Minibinder design against a CesT family chaperone

The binder covered a largely hydrophobic surface formed by a helix, the loop leading into it and neighboring strands of a CesT family type III secretion system chaperone from Burkholderiaceae. All structures and binding effects described here were predicted by computation, and none was measured in a laboratory.

Target sequence: MIYKDVFDRLLDELASAIGMETLKFDDDGFCHITVDNEFPVSIRREHATQRLVILGQIAERLPGTVGQELLTAMLAQGLGPLRDNGIGIGYETSTENLILYRSIPLADLDLERFQATLGNFFETVKGWRQRLQTAQQSPGSAIETRRSDEIQIPSSRLL

Starting design, 87 residues: MSEAKAFVKALVEILERWIDEGIMSKEEALELLKEKMKEYEELLKEEGDDSITSYAISNFLHLLIALIRNGRLENAKTVLKAIKKLV

Modelled complex:
Amino acid sequence: MIYKDVFDRLLDELASAIGMETLKFDDDGFCHITVDNEFPVSIRREHATQRLVILGQIAERLPGTVGQELLTAMLAQGLGPLRDNGIGIGYETSTENLILYRSIPLADLDLERFQATLGNFFETVKGWRQRLQTAQQSPGSAIETRRSDEIQIPSSRLL
Amino acid sequence: MSEAKAFVKALVEILERWIDEGIMSKEEALELLKEKMKEYEELLKEEGDDSITSYAISNFLHLLIALIRNGRLENAKTVLKAIKKLV
């Protein structure tokens, strides 16, 4: 089995399974998709570690007021990689974005697990964006000009 | 205790004292935290430590910077306690 081709093959299999013509990694190793025309999700291939990394922005900024319940939930999510589902939360100081991430060994993926992983990740992103919108009371400020090269998919294709 | 964990534990204790006793300015505390995060991350690289716990600590330290910068000191104390439980 040729592992360099496995990234592209899994992405092609995913595209077929969800009814898309094609999904491709760009020159930087990312596949950018938007689910339900609202939830940006990126898939990155990491050749050095042989892992796929799934990334999802959940807020452009930390809410101005962070209540104890929200903070506790963020810390619990931050320990997600120590638990079976493996979804973590991060704050990127340079962009001030809150993101969710999941890193998965390529050797552990087939199409079924890849699709299930993306579906679970999307549901987690959706839940967090809703929670943070309530706490922030900001408009869909994470909405920026959509690039025409982003792939739009309905969430029903991932579930 | 690993050297990286002992390093973070000392950092947490200094930041707790800053919040409780005011032993340095906010700007000094942020500079200390940023400097010590770089040292922590370099230590993890030198040790080859890519454990999930070490990533969680790094992410919590990044969140801590944001909370301190925005003056959310009670929230910062909660994050410091969470980091302390990981070391």

The binder's third helix lay across the target's helix and strands, while its fourth ran along the target's Leu71, Leu75 and Leu79. Each trial altered the working design, the best so far, and was compared with it.

Trial 1 was Asn59Ala/Leu86Ile. In the binder's third helix, Asn59 had rested on the target's Gly90 and hydrogen-bonded to its Tyr101; in the fourth, Leu86 had touched the target's Leu79. The variant was predicted to bind worse and was dropped. It had no reliable placement on the target. Alanine cannot make that hydrogen bond, a plausible cost, though isoleucine's different branching may also have mattered.

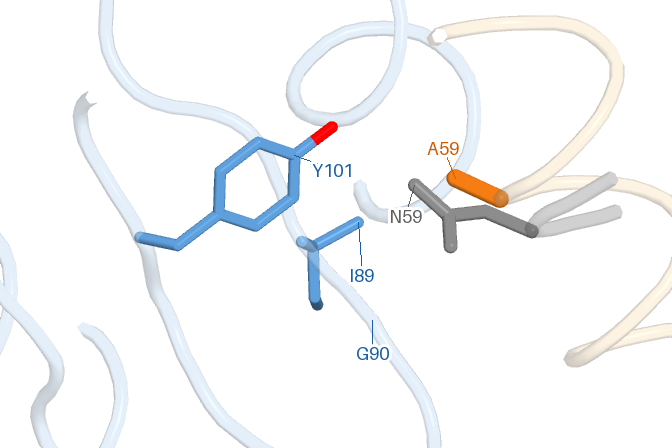
Asn59Ala beside the target's Ile89, Gly90 and Tyr101, with the old side chain gray, the new one orange and target residues blue. Here and below, any dashes link polar atoms that lie close in one sampled model; a bond that most other predictions lack is treated as absent in the text.

Trial 2, Ala56Met/Leu63Ala, altered the third helix, where Ala56 had grazed the target's Gly78 and Leu63 had packed against its Leu62 and Met74. The pair lowered predicted affinity and was discarded. No dependable complex emerged. Methionine may have crowded the target's helix, or alanine may have left a hydrophobic pocket empty.

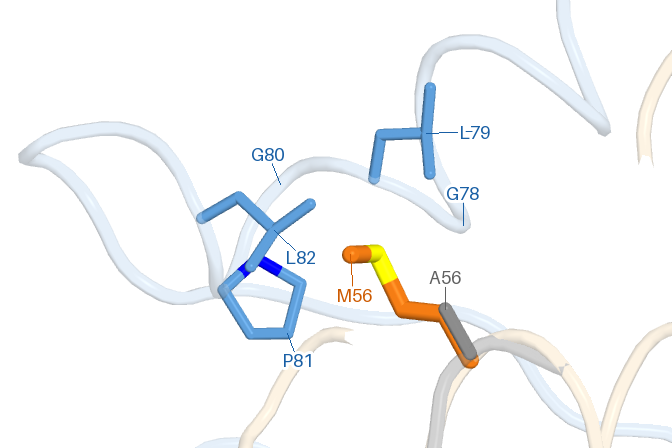
Ala56Met near target residues Gly78 to Leu82, with the variant overlaid on the earlier design's pose.

Trial 3 combined Ile52Leu/Leu63Arg. The binder's Ile52, early in the third helix, had lain against the target's Pro81 and Leu82, and Leu63 against its Leu62 and Met74. The computed result was a loss of binding, so neither change stayed. The binding position became uncertain. Placing arginine's charge among nonpolar side chains seemed a likelier cause than the conservative leucine swap.

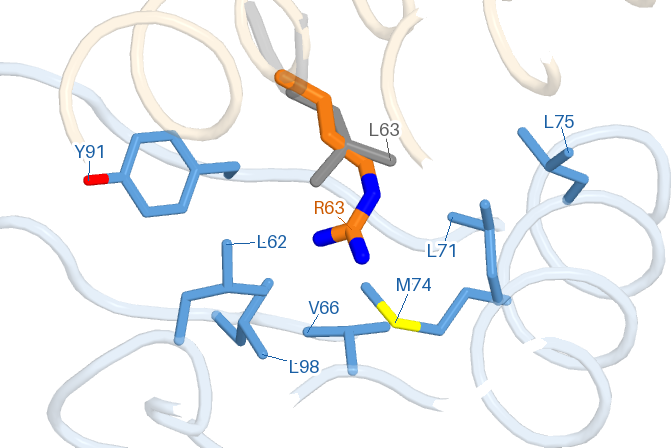
Leu63Arg among the target's Leu62, Leu71, Met74 and Tyr91, overlaid on the earlier design's pose.

Trial 4 was Phe60His/Ala82Met. The binder's Phe60 had covered Leu75, Gly78 and Leu79 on the target's helix, and Ala82, in the fourth helix, had met the same Leu75. The changes weakened the modelled association and were set aside. Contacts could not be assigned with confidence. Glycine leaves room for a broad nonpolar ring, which the smaller, more polar histidine may have filled poorly; methionine may also have been too bulky.

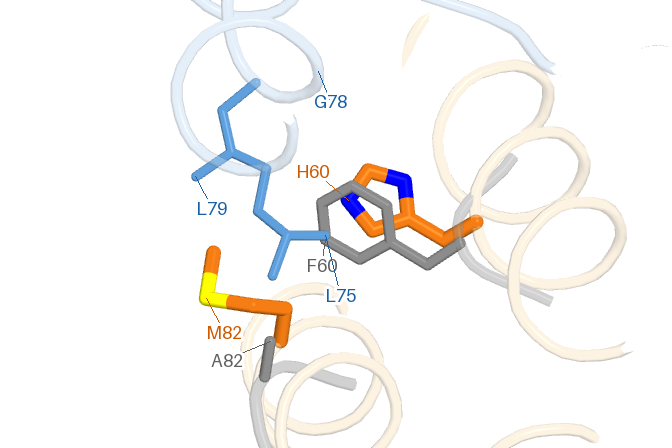
Phe60His/Ala82Met with the target's Leu75, Gly78 and Leu79.

Trial 5, Phe60Asn/His62Ser, replaced the same phenylalanine along with the binder's His62, which had only brushed the target's Tyr91 and Thr93. Predicted affinity fell, and the starting design remained. The variant found no convincing position, probably because a small polar amide could not cover the leucines as the ring had.

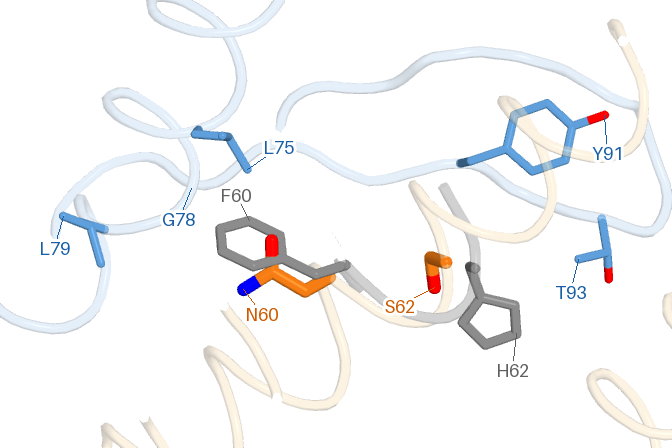
Phe60Asn/His62Ser with the target's Leu75, Gly78, Leu79, Tyr91 and Thr93.

Trial 6 paired Asn59Gly/Ala66Leu. The binder's Asn59 had engaged the target's Gly90 and Tyr101, and Ala66, farther along the third helix, had sat against its Tyr91. This variant was expected to bind worse and was not kept. Its orientation was unresolved. Glycine gives up the side-chain hydrogen bond and tends to loosen helices, although the leucine's share could not be separated.

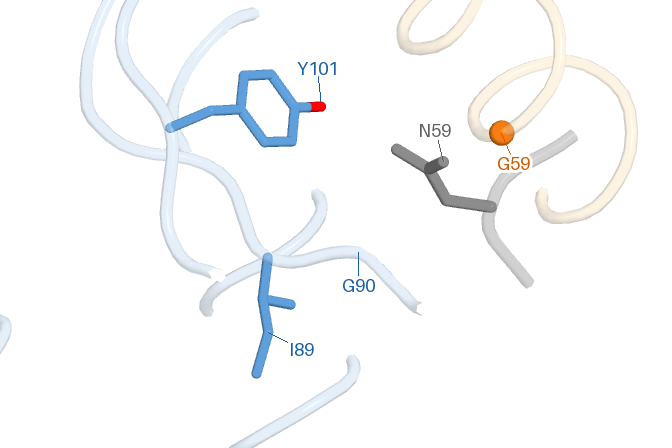
Asn59Gly beside the target's Ile89, Gly90 and Tyr101.

Trial 7, Phe60Glu/Leu86Ala, changed both binder residues that had touched the target's Leu79, with Phe60 also covering its Leu75 and Gly78. The pair lowered computed affinity and was rejected. No trustworthy arrangement was found. Burying a carboxylate against leucines is costly, and shortening residue 86 probably removed further packing.

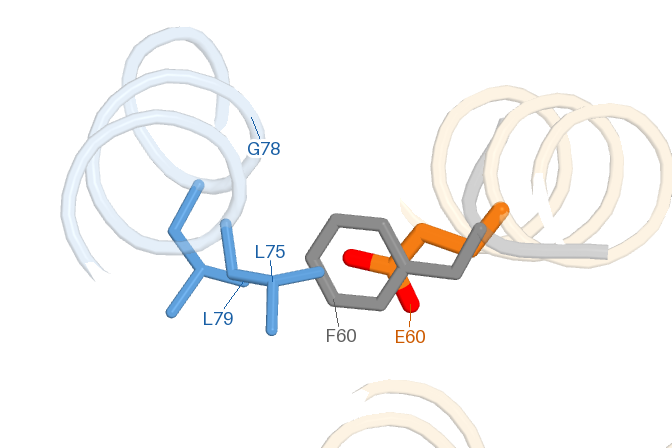
Phe60Glu facing the target's Leu75, Gly78 and Leu79.

Trial 8 was His62Ser/Asn75Leu. The binder's His62 had skimmed the target's Tyr91 and Thr93, while Asn75, in the fourth helix, had hydrogen-bonded to the backbone of the target's Val66 and touched its Leu71. The predicted result was a large improvement in binding, and this became the working design. Ser62 settled against Tyr91, and the new leucine packed on the target's Val66, Gln68 and Leu71. The binder's Ile65, Ala66 and Leu67 picked up the target's Thr93, Leu62 and Leu71, respectively, while the binder's Ala82 left the target's Leu75. Hydrophobic packing at position 75 plausibly outweighed the lost hydrogen bond, but neither change was tested alone.

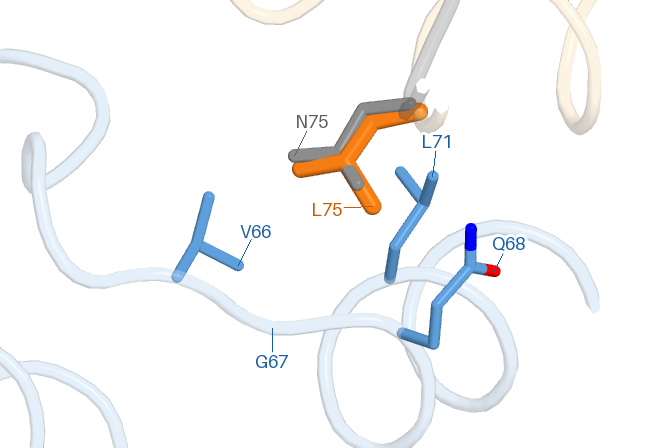
Asn75Leu with the target's Val66, Gly67, Gln68 and Leu71.

Trial 9, Ser62Trp/Leu75Ser, revisited those binder positions, replacing the serine against the target's Tyr91 and the leucine against its Val66, Gln68 and Leu71. It greatly weakened the predicted association and was dropped. The complex lost any well-defined geometry. A small polar serine at 75 probably left the nonpolar patch uncovered, though this trial could not exclude an effect of tryptophan.

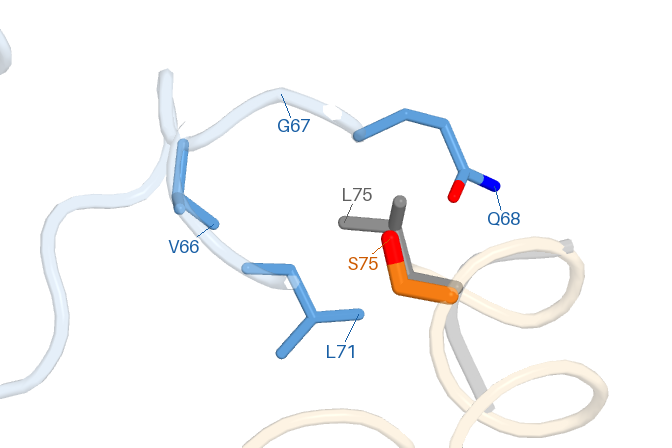
Leu75Ser near the target's Val66, Gly67, Gln68 and Leu71, overlaid on the earlier design's pose.

Trial 10 was Ser62Gly/Leu67Phe. The binder's Ser62 had contacted the target's Tyr91, and Leu67, late in the third helix, its Leu62 and Leu71. Predicted affinity declined, leaving the working design unchanged. Gly62 only grazed Tyr91 and Thr93, while Phe67 kept the leucine's partners and added the target's Val66. The binder's Ala66 lost the target's Leu62, and Ala82 replaced Val79 against the target's Leu75. Glycine's flexibility or the larger ring may have unsettled the fit.

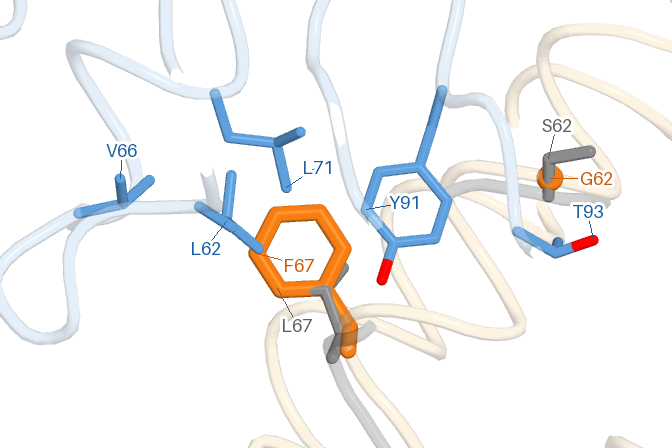
Ser62Gly/Leu67Phe with the target's Leu62, Val66, Leu71, Tyr91 and Thr93.

Trial 11, Asn59Pro/Leu75Asp, replaced the binder's asparagine at the target's Gly90 and Tyr101 and its leucine at the target's Val66, Gln68 and Leu71. The variant was predicted to bind far worse and was discarded. It could not be placed reliably. Proline disrupts helices and aspartate brings charge to a nonpolar patch, so either could have been responsible.

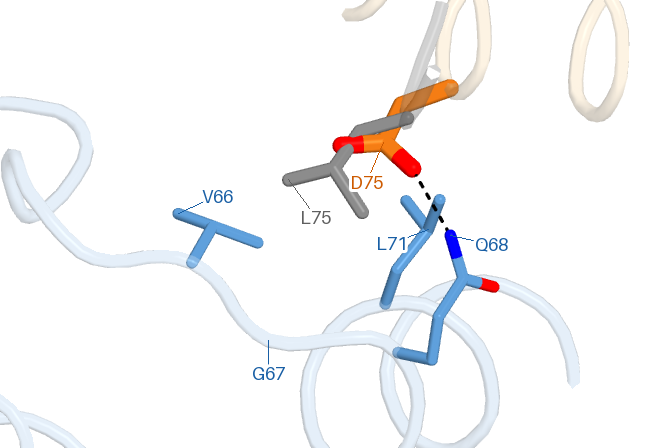
Leu75Asp beside the target's Val66, Gly67, Gln68 and Leu71.

Trial 12 was Ile52Asp/Ile65Thr, both in the binder's third helix. Ile52 had packed on the target's Pro81 and Leu82, and Ile65 on its Thr93. The pair raised predicted affinity and was carried into the working design. Asp52 retained only Pro81, and Thr65 had no consistent partner. The binder's Ala66 lost the target's Leu62, and its Arg69 lost a hydrogen bond to the target's Tyr91. These contacts did not explain the gain; polar side chains may simply have suited the interface's edges.

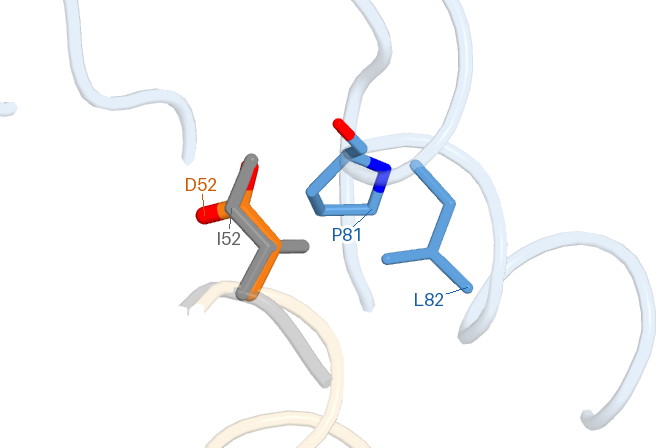
Ile52Asp beside the target's Pro81 and Leu82.

Trial 13 combined Leu63Ile/Ala66Glu. The binder's Leu63 had packed against the target's Leu62 and Met74, and Ala66 against its Tyr91. The computed result was essentially no change in binding, and the variant was not adopted. Ile63 lightly touched the target's Leu71, Met74, Ile89 and Tyr91, Glu66 stayed on Tyr91, and the binder's Asn59 gained packing on Ile89. Unlike alanine or arginine, isoleucine preserved nonpolar bulk at 63, which may explain the tolerance.

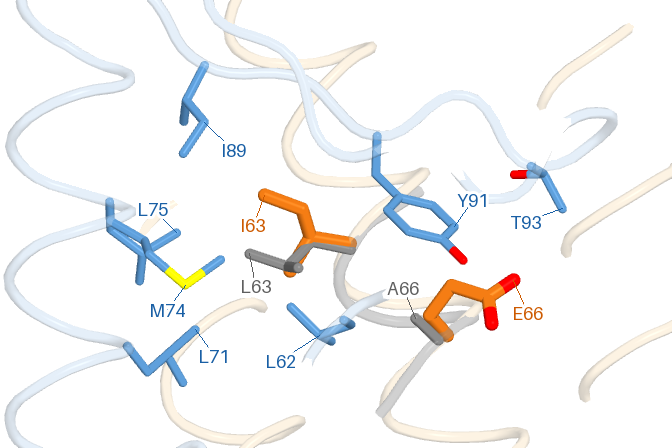
Leu63Ile/Ala66Glu with the target's Leu62, Leu71, Met74, Ile89 and Tyr91.

Trial 14, Thr78Ser/Val79Ala, trimmed the binder's fourth helix. Thr78 had hydrogen-bonded to the target's Gln68 and packed on its Leu71, while Val79 had contacted its Leu71 and Leu75. The modelled association weakened sharply, and both changes were dropped. Ser78 kept the hydrogen bond but lost the packing, and Ala79 scarcely reached either leucine. The binder's Leu63 also lost the target's Leu62, although Thr65, Ala66 and Arg69 regained contacts. The missing methyl groups probably mattered for covering the target's helix.

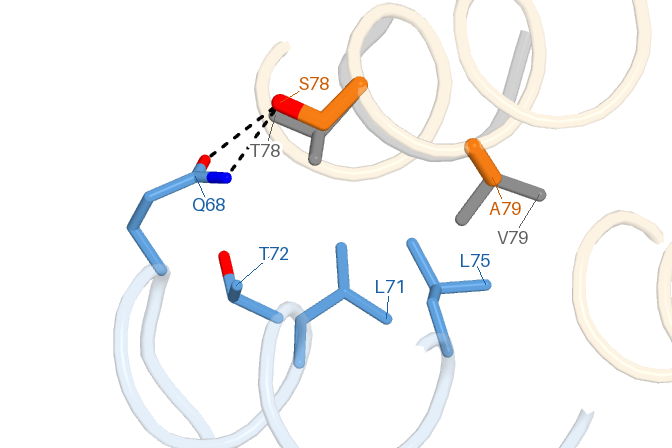
Thr78Ser/Val79Ala with the target's Gln68, Leu71, Thr72 and Leu75.

Trial 15 was Arg69Lys/Glu74Asp. The binder's Arg69 had brushed the target's Tyr91 and Glu96, and Glu74 had hydrogen-bonded through its backbone to the target's Gln68. Predicted affinity stayed about level, so the working design stood. Lys69 had no lasting contact, and Asp74 kept the backbone bond. The binder's Asn59 gained the target's Ile89, while its Arg72 lost a hydrogen bond to the target's Gly64 backbone. Both swaps conserved charge, and neither old side chain had been closely engaged, which likely explained the parity.

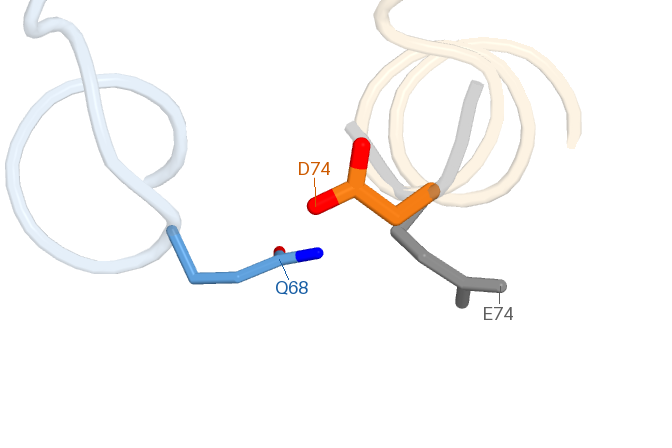
Glu74Asp beside the target's Gln68.

Trial 16, Ser62Trp/Ala66Met, enlarged two binder residues that had rested on the target's Tyr91. The variant was predicted to bind about equally and was not retained. Both stayed on Tyr91, with Trp62 adding the target's Thr93 and Met66 its Leu62. The binder's Ala82 regained the target's Leu75, but Asn59 lost its bond to the target's Tyr101 and Leu63 lost the target's Met74. Gains and losses may have cancelled. Tryptophan's acceptance here pointed to Leu75Ser as the likelier problem in trial 9.

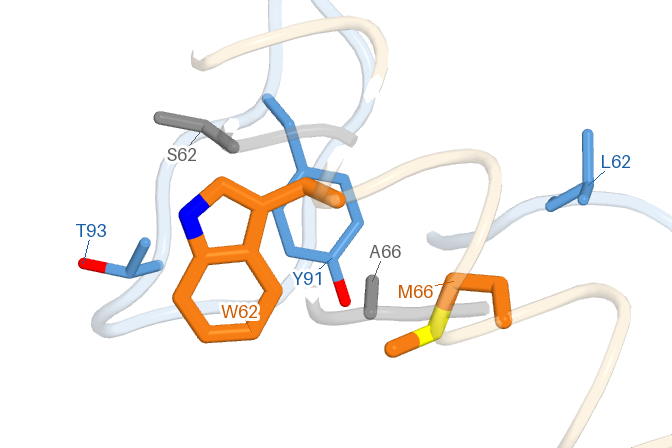
Ser62Trp/Ala66Met with the target's Leu62, Tyr91 and Thr93.

The best design came from trial 12 and carried Ile52Asp/His62Ser/Ile65Thr/Asn75Leu. It had a confidently modelled interface and was predicted to bind far better than the start.

Final design: MSEAKAFVKALVEILERWIDEGIMSKEEALELLKEKMKEYEELLKEEGDDSDTSYAISNFLSLLTALIRNGRLELAKTVLKAIKKLV

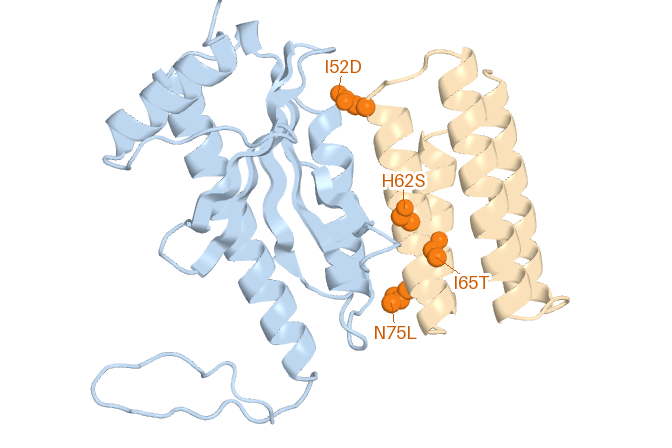
The final complex, with the target pale blue, the binder pale orange and side chains differing from the start as orange spheres.

The predictions favored nonpolar coverage of the target's helix and adjoining loop. On the binder, that meant phenylalanine at 60 over the target's Gly78 and flanking leucines, leucine or isoleucine at 63, leucine at 67 and 75, and the methyl-bearing Thr78 and Val79 against the target's Leu71. Asparagine at binder position 59 was favored beside the target's strands, although its bond to the target's Tyr101 appeared dispensable in one variant. Binder positions 52 and 65 accepted polar residues, and 62 and 66 tolerated both small and large ones. Because changes always came in pairs, these preferences remained inferences. The predictions argued against charged or small polar side chains at binder positions 60, 63 and 75, against shrinking 78 and 79 together, and against glycine or proline in the third helix.